The binder covered a largely helical surface of the target, a four helix bundle protein from the Microgenomates group. Nonpolar and aromatic side chains ran along this surface, with lysines and arginines at its margins. The starting design lay against it as a pair of helices.

Target sequence: MEKYDLTDQLSRSCKAIPRLIAEGYAKRHQKFGFQKYLDDALAESNETIVSLEQTKDIYGSFIDKNLCEELVKKYDILSKQIYTLRMAWRNFNV

Starting binder sequence: MSEEEKERRRKKLKKFKRIMKYLKSIFPELMKIYREIKEDDEEYKKEIEEEIEDFEEIMEDFEDEIEEHEEEEEEQ

The predicted pose of the binder on its target:
Amino acid sequence: MEKYDLTDQLSRSCKAIPRLIAEGYAKRHQKFGFQKYLDDALAESNETIVSLEQTKDIYGSFIDKNLCEELVKKYDILSKQIYTLRMAWRNFNV
Amino acid sequence: MSEEEKERRRKKLKKFKRIMKYLKSIFPELMKIYREIKEDDEEYKKEIEEEIEDFEEIMEDFEDEIEEHEEEEEEQ
């Protein structure tokens, strides 16, 4: 994967997460509206993890690997938080 | 709306806000990594700064939307 492709991919996936969550919240009253967007945000968070791991593998000699590994863990936590919100929202919808 | 329903909505909003704060804290750290890939390329570094500004705008717009939604729900 080329370095420009990976940076562009990461930027898009990272910016998609808050946009998907915000749009889903705005549509929270539609049947399954919020859950669909939270599932998409979860996928983007997991894609960000893949992009970070690829960055470490490809550019590891040029970057702070420890920070990269810390960010992978932080996005893993984020994915779990998004999933928890998605499940809590399901129980709250009537 | 019952007090129990108000409390459940507040808990969901708190979790929602925590997720967004967490996102806001991570992105600058992420961009530090990408600055290192081509640190001698000034045009590339300008692009990275633009991505940071775009992300900050997204987060600010979102925070404004949350505040508007909170106000609307309290009026009901």
């Amino acid at each position: 994967m080329e370095k420009y492709d990976l940076t562009d991919q990461l930027s898009r996936s990272c910016k998609a997460i808050p946009r998907l969550i915000a749009e889903g919240y705005a549509k929270r009253h539609q049947k399954f509206g919020f859950q669909k967007y939270l599932d998409d945000a979860l996928a983007e968070s997991n894609e960000t993890i893949v992009s970070l791991e690829q960055t470490k593998d490809i550019y590891g000699s040029f970057i702070d690997k420890n920070l990269c590994e810390e960010l992978v863990k932080k996005y893993d936590i984020l994915s779990k938080q998004i999933y928890t919100l998605r499940m809590a929202w399901r129980n709250f919808n009537v | 709306m019952s007090e129990e329903e108000k409390e459940r909505r507040r808990k969901k909003l708190k979790k929602f806000k925590r997720i967004m704060k967490y996102l806001k804290s991570i992105f600058p750290e992420l961009m530090k990594i990408y600055r290192e890939i081509k640190e001698d390329d000034e045009e590339y570094k300008k692009e990275i700064e633009e991505e940071i500004e775009d992300f900050e705008e997204i987060m600010e717009d979102f925070e404004d939307e949350i505040e508007e939604h909170e106000e609307e729900e309290e009026e009901q």

All structures and effects on binding were computed, not measured. Each candidate was made from the parent, the best design up to that point, and compared with it. All mutations were in the binder.

## Candidate 1

L30Q/I37D/I66K gave a poorer predicted binder and was dropped. In the first helix, L30 had packed against target L10, C14, L52 and L71; glutamine kept C14 and hydrogen-bonded to the L10 backbone and Y75. D37 traded packing on target K3 and Y59 for a salt bridge to K3, while K66 lost target Y25. The polar contacts probably did not repay the lost packing.

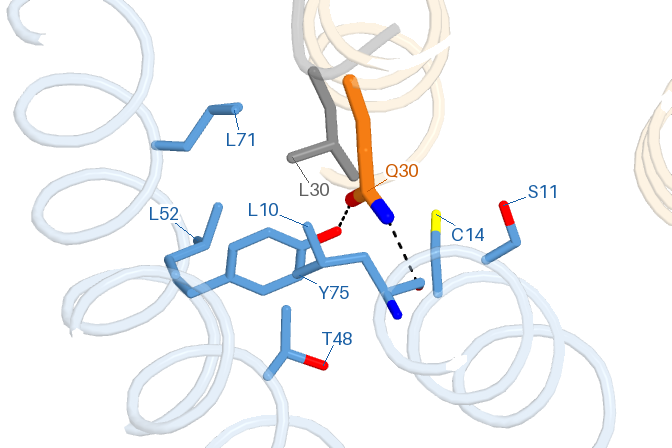
L30Q near target L10, C14, L52, L71 and Y75, with the old side chain gray, the new one orange and target residues blue. These views use one predicted model apiece and draw its polar contacts as dashes; the description keeps to bonds found in a majority of the models.

## Candidate 2

L13I/F16A/I58A was computed to be favorable and became the parent. Position 13 nearly lost target Y25. A16 kept Y25 but gave up phenylalanine's contacts with target I21 and F34, and A58 retained only target P18. Elsewhere, binder Y22 reached target Q81 and binder E65 reached target A26. Less bulk may have let the helices settle better, though no mutation could be credited alone.

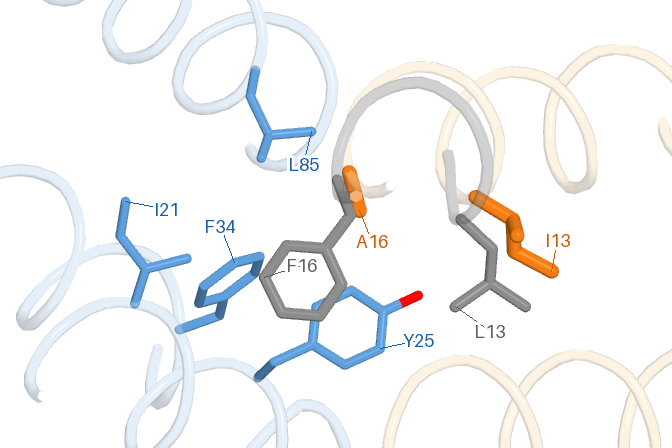
F16A and L13I beside target I21, Y25, F34 and L85.

## Candidate 3

I19K/E29F/L30F was computed to be strongly unfavorable and was discarded. No reliable binding arrangement emerged. In the parent, I19 had packed against target Q81, I82 and L85, E29 had paired with target K74, and L30 had sat among target L10, C14, L52 and Y75. A buried charge at 19 or crowding at 30 could have been responsible.

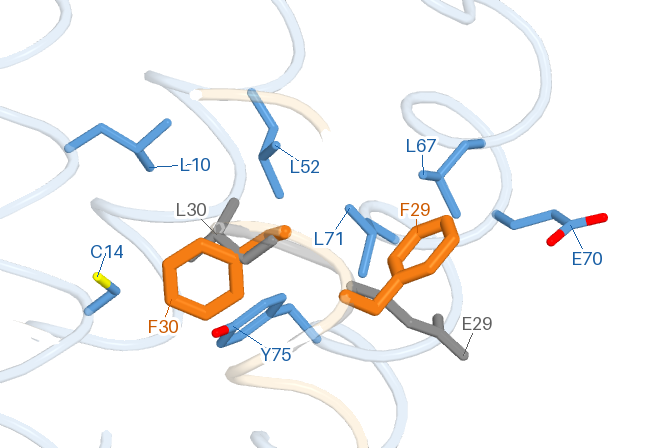
L30F and E29F laid onto the parent's pose, near target L10, C14, L52, L67 and L71.

## Candidate 4

I26K/E29D/I37A produced a far poorer predicted binder, and the parent stayed. The placement was too uncertain to read contacts. Lysine replaced an isoleucine that had rested on target K74 and Y75, possibly bringing like charges together. Aspartate shortened the partner of target K74, and alanine removed most of a side chain that had covered target T7 and Y59.

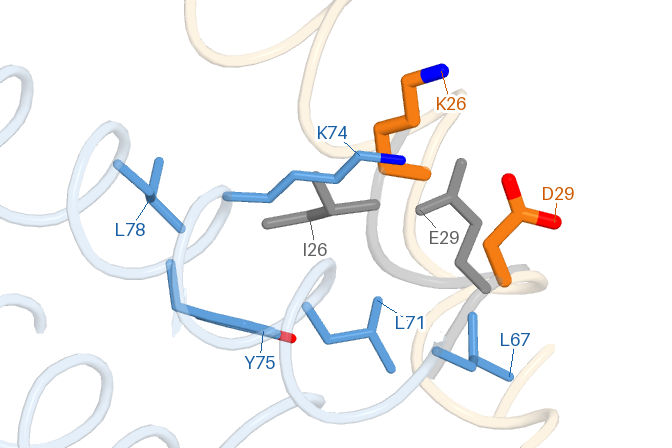
I26K and E29D with target L67, L71, K74, Y75 and L78.

## Candidate 5

E36S/E43K/E65A made a better predicted binder and was carried forward. S36 still touched target I63 but lost the hydrogen bond to the D64 backbone. Position 43 made no steady contact either way. In the second helix, A65 kept target Y25 and A26 while giving up a salt bridge to R28. Alanine may have suited that nonpolar patch, but the contacts did not clearly explain the gain.

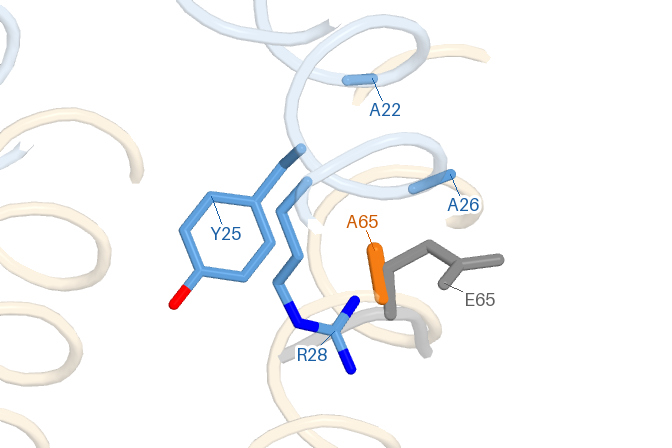
E65A beside target A22, Y25, A26 and R28.

## Candidate 6

R18S/Y44V left predicted binding about the same and was not kept. Serine only grazed target Q81, where arginine had packed, and valine lost tyrosine's contact with target Y4. Both contacts seemed dispensable.

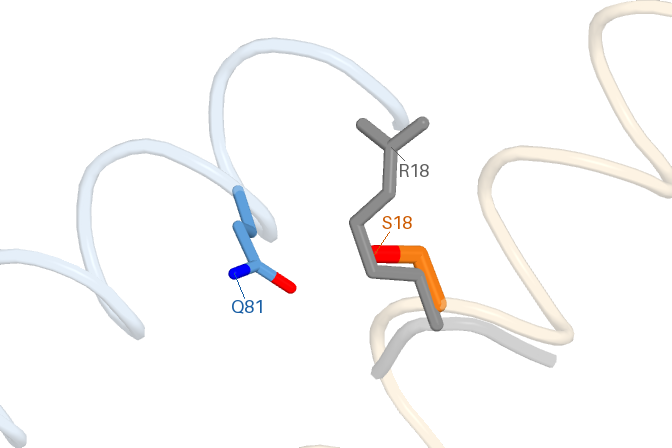
R18S next to target Q81.

## Candidate 7

A16F/A65M/E68Y was a much poorer predicted binder and was set aside. The restored F16 reached target F34, L85 and W89 as well as Y25. M65 exchanged target A26 for A22, and position 68 still only brushed target R28. Despite the added contacts, bulk on both sides of target Y25 may have disturbed the fit.

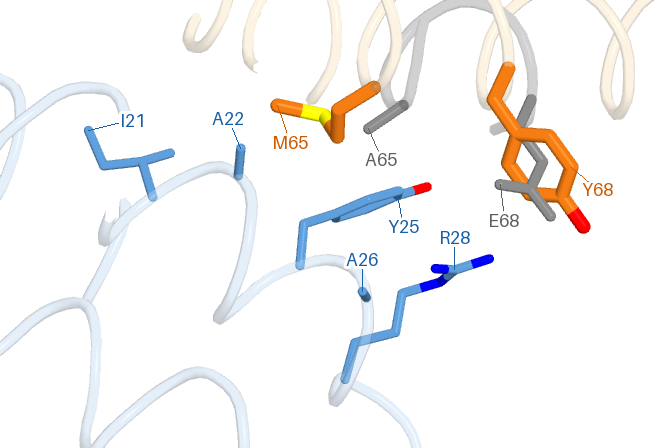
A65M and E68Y near target A22, Y25, A26 and R28.

## Candidate 8

I19V/I33L was computed to be favorable and became the new parent. V19 kept target Q81 and L85 and swapped I82 for I21. L33 kept target L67 and C68 and swapped I63 for L71. Both sites stayed aliphatic, so a better match of shape was the likely benefit.

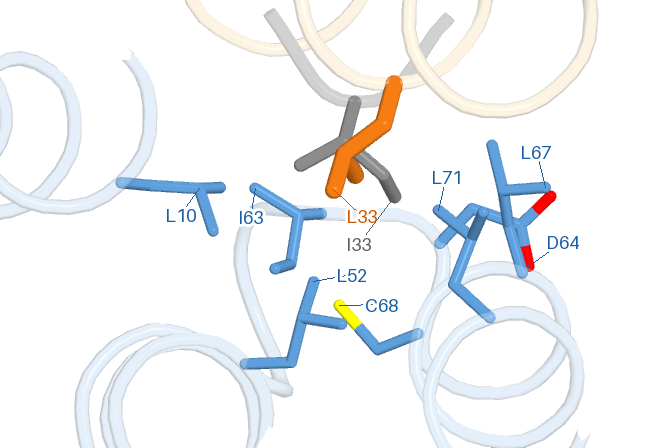
I33L among target I63, L67, C68 and L71.

## Candidate 9

With R8M/E50D/D54E, predicted binding was essentially unchanged, so the parent remained. Positions 8 and 50 made no steady contact before or after. The longer E54 formed a salt bridge with target K15, which aspartate had hardly reached. Water may have competed for that charge pair.

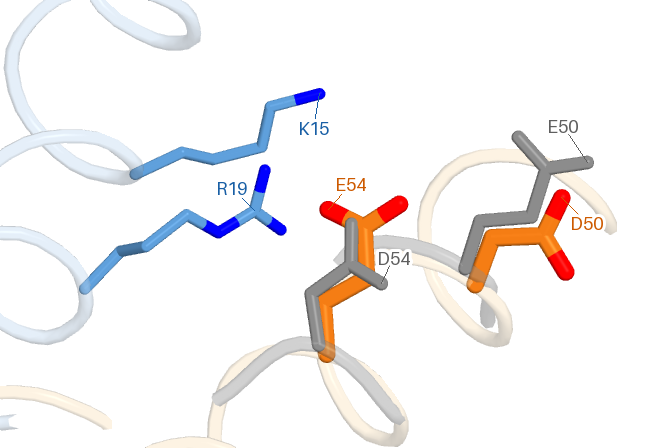
D54E and E50D with target K15 and R19.

## Candidate 10

K32R/L33P/E39Q was computed to be highly unfavorable and was not retained. R32 still met target L67, and loop position 39 stayed clear of the target. P33 kept target L67 and L71 but lost C68. Proline cannot donate a backbone hydrogen bond and probably distorted the first helix.

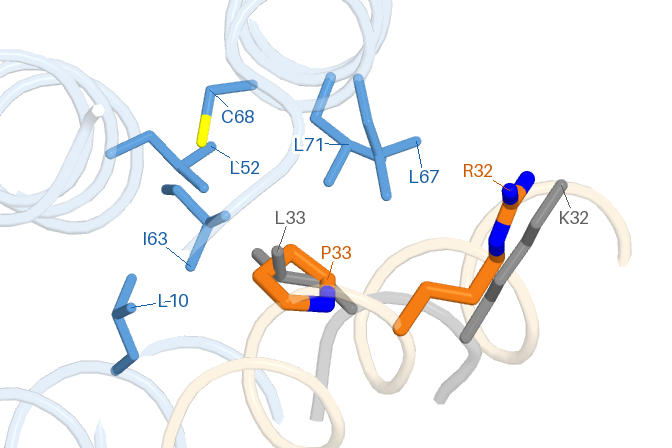
L33P and K32R near target L67, C68 and L71.

## Candidate 11

R8M/R18Q was neutral for predicted binding and was passed over. M8 grazed target V94, where arginine had made no steady contact, and Q18 loosened the contact with target Q81. Both positions appeared peripheral.

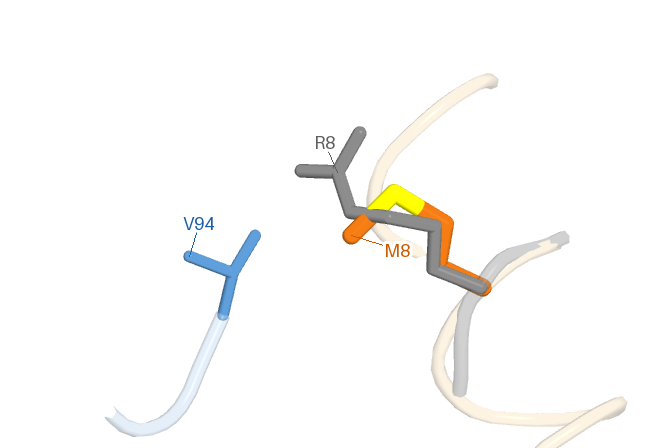
R8M beside target V94.

## Candidate 12

A far poorer predicted binder came from I37V/D41Q, leaving the parent in place. Valine kept target T7 but lost both the packing and the backbone hydrogen bond that I37 had made with target K3. Loop position 41 had no steady contact in either form. Isoleucine's reach may have secured this end of the helix, although the drop was large for so small a change.

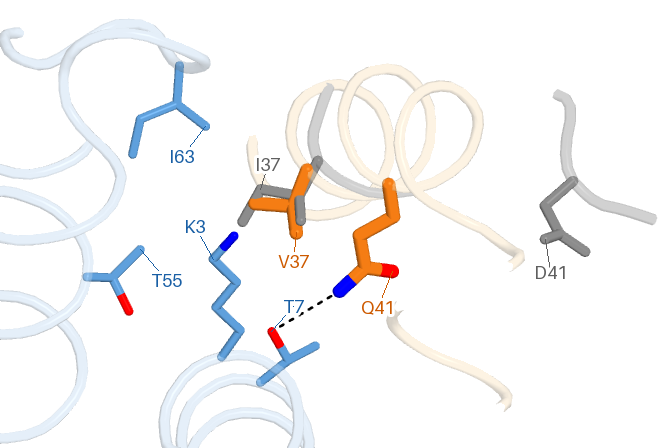
I37V and D41Q with target K3, T7, T55 and I63.

## Candidate 13

Y22L/E29D/L30H was neither a better nor a poorer predicted binder and was not adopted. L22 kept target I77 and L78 but lost K74, which gained a salt bridge from D29. H30 kept target C14, added packing on L10 and Y75, and hydrogen-bonded to Y75 and the L10 backbone. The site evidently could hold a polar ring that found partners.

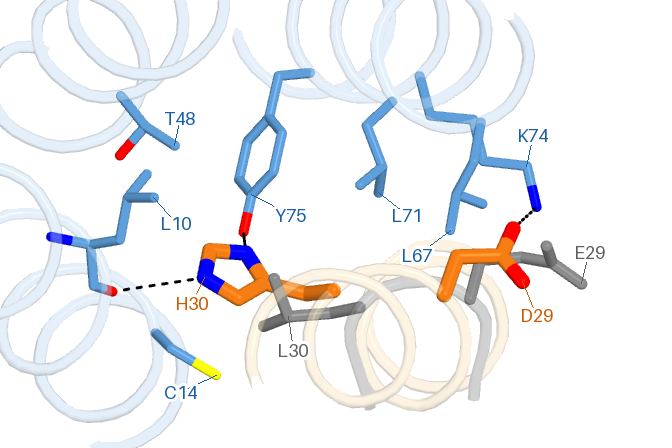
L30H and E29D near target L10, C14, K74 and Y75.

## Candidate 14

Y22L/E29D/F55Y made little difference to predicted binding, and the parent stood. Again L22 released target K74 and D29 paired with it. Y55 packed on target P18 as phenylalanine had, suggesting that either ring suited the proline.

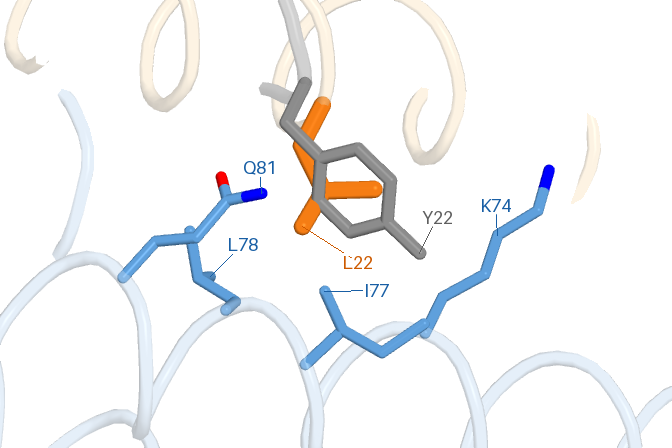
Y22L beside target K74, I77, L78 and Q81.

## Candidate 15

D54K/F55I was computed to be unfavorable and was dropped. K54 placed a positive charge close to target K15, and I55 packed on that lysine instead of target P18. Repulsion, the loss of ring packing, or both could have caused the decline.

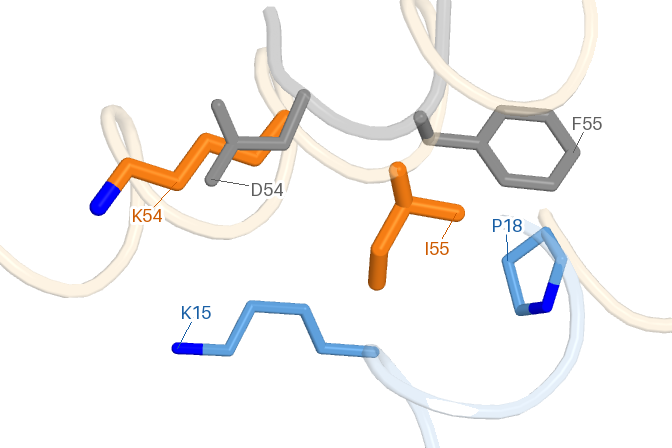
F55I and D54K with target K15 and P18.

## Candidate 16

K15N/D61Y/H69W yielded a much poorer predicted binder and was discarded. Binder K15 had lain across target T84, L85 and A88; the shorter asparagine reached only L85. Y61 traded a salt bridge with target R19 for packing on A22. W69 kept packing on target Y25 and W89 but lost R28 and the hydrogen bond to Y25. Any of these losses might have mattered.

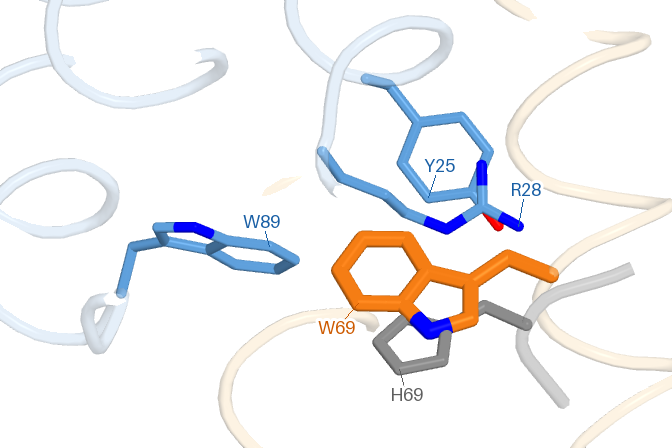
H69W beside target Y25, R28 and W89.

## Candidate 17

E29D/K38Q had no appreciable effect on predicted binding and was not kept. D29 stayed on target L67 and L71 and paired with K74, but also approached target E70, perhaps offsetting the attraction. Position 38 merely shifted from grazing target T7 to grazing K3.

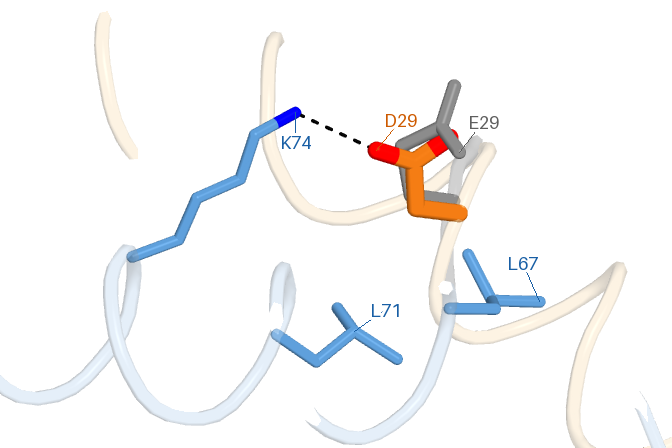
E29D near target L67, L71 and K74.

## What the predictions favored

Candidate 8 was the best overall. It carried L13I/F16A/I19V/I33L/E36S/E43K/I58A/E65A and was a far better predicted binder than the starting design, with a confidently modelled interface.

Final binder sequence: MSEEEKERRRKKIKKAKRVMKYLKSIFPELMKLYRSIKEDDEKYKKEIEEEIEDFEEAMEDFEDAIEEHEEEEEEQ

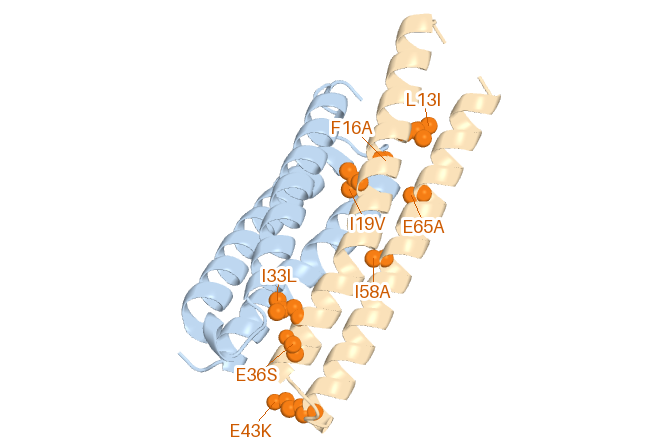
The final complex, with the target pale blue, the binder pale orange and side chains differing from the start as orange spheres.

The predictions favored closely fitted nonpolar packing, though mutations always came in groups, so each preference was an inference. Along the first helix, valine at 19 suited target I21 and L85, isoleucine at 26 covered target Y75 and L78, leucine at 33 fitted target L67, C68 and L71, and isoleucine at 37 held target K3 and T7. Position 22 accepted tyrosine or leucine, and position 30 leucine or histidine. A long lysine at 15 spanned target T84, L85 and A88.

On the second helix, the favored design set an aromatic ring at 55 and alanine at 58 against target P18. Target Y25 was surrounded by small alanines at binder positions 16 and 65, together with binder F62, I66 and H69, the last supplying a hydrogen bond. Binder D61 paired with target R19, but new salt bridges to target K15 or K74 brought no net predicted gain.

The predictions argued against bulk at 16 and 65, shorter side chains at 37, proline within the first helix, lysine at the packing positions 19, 26 and 66, and positive charge facing target K15.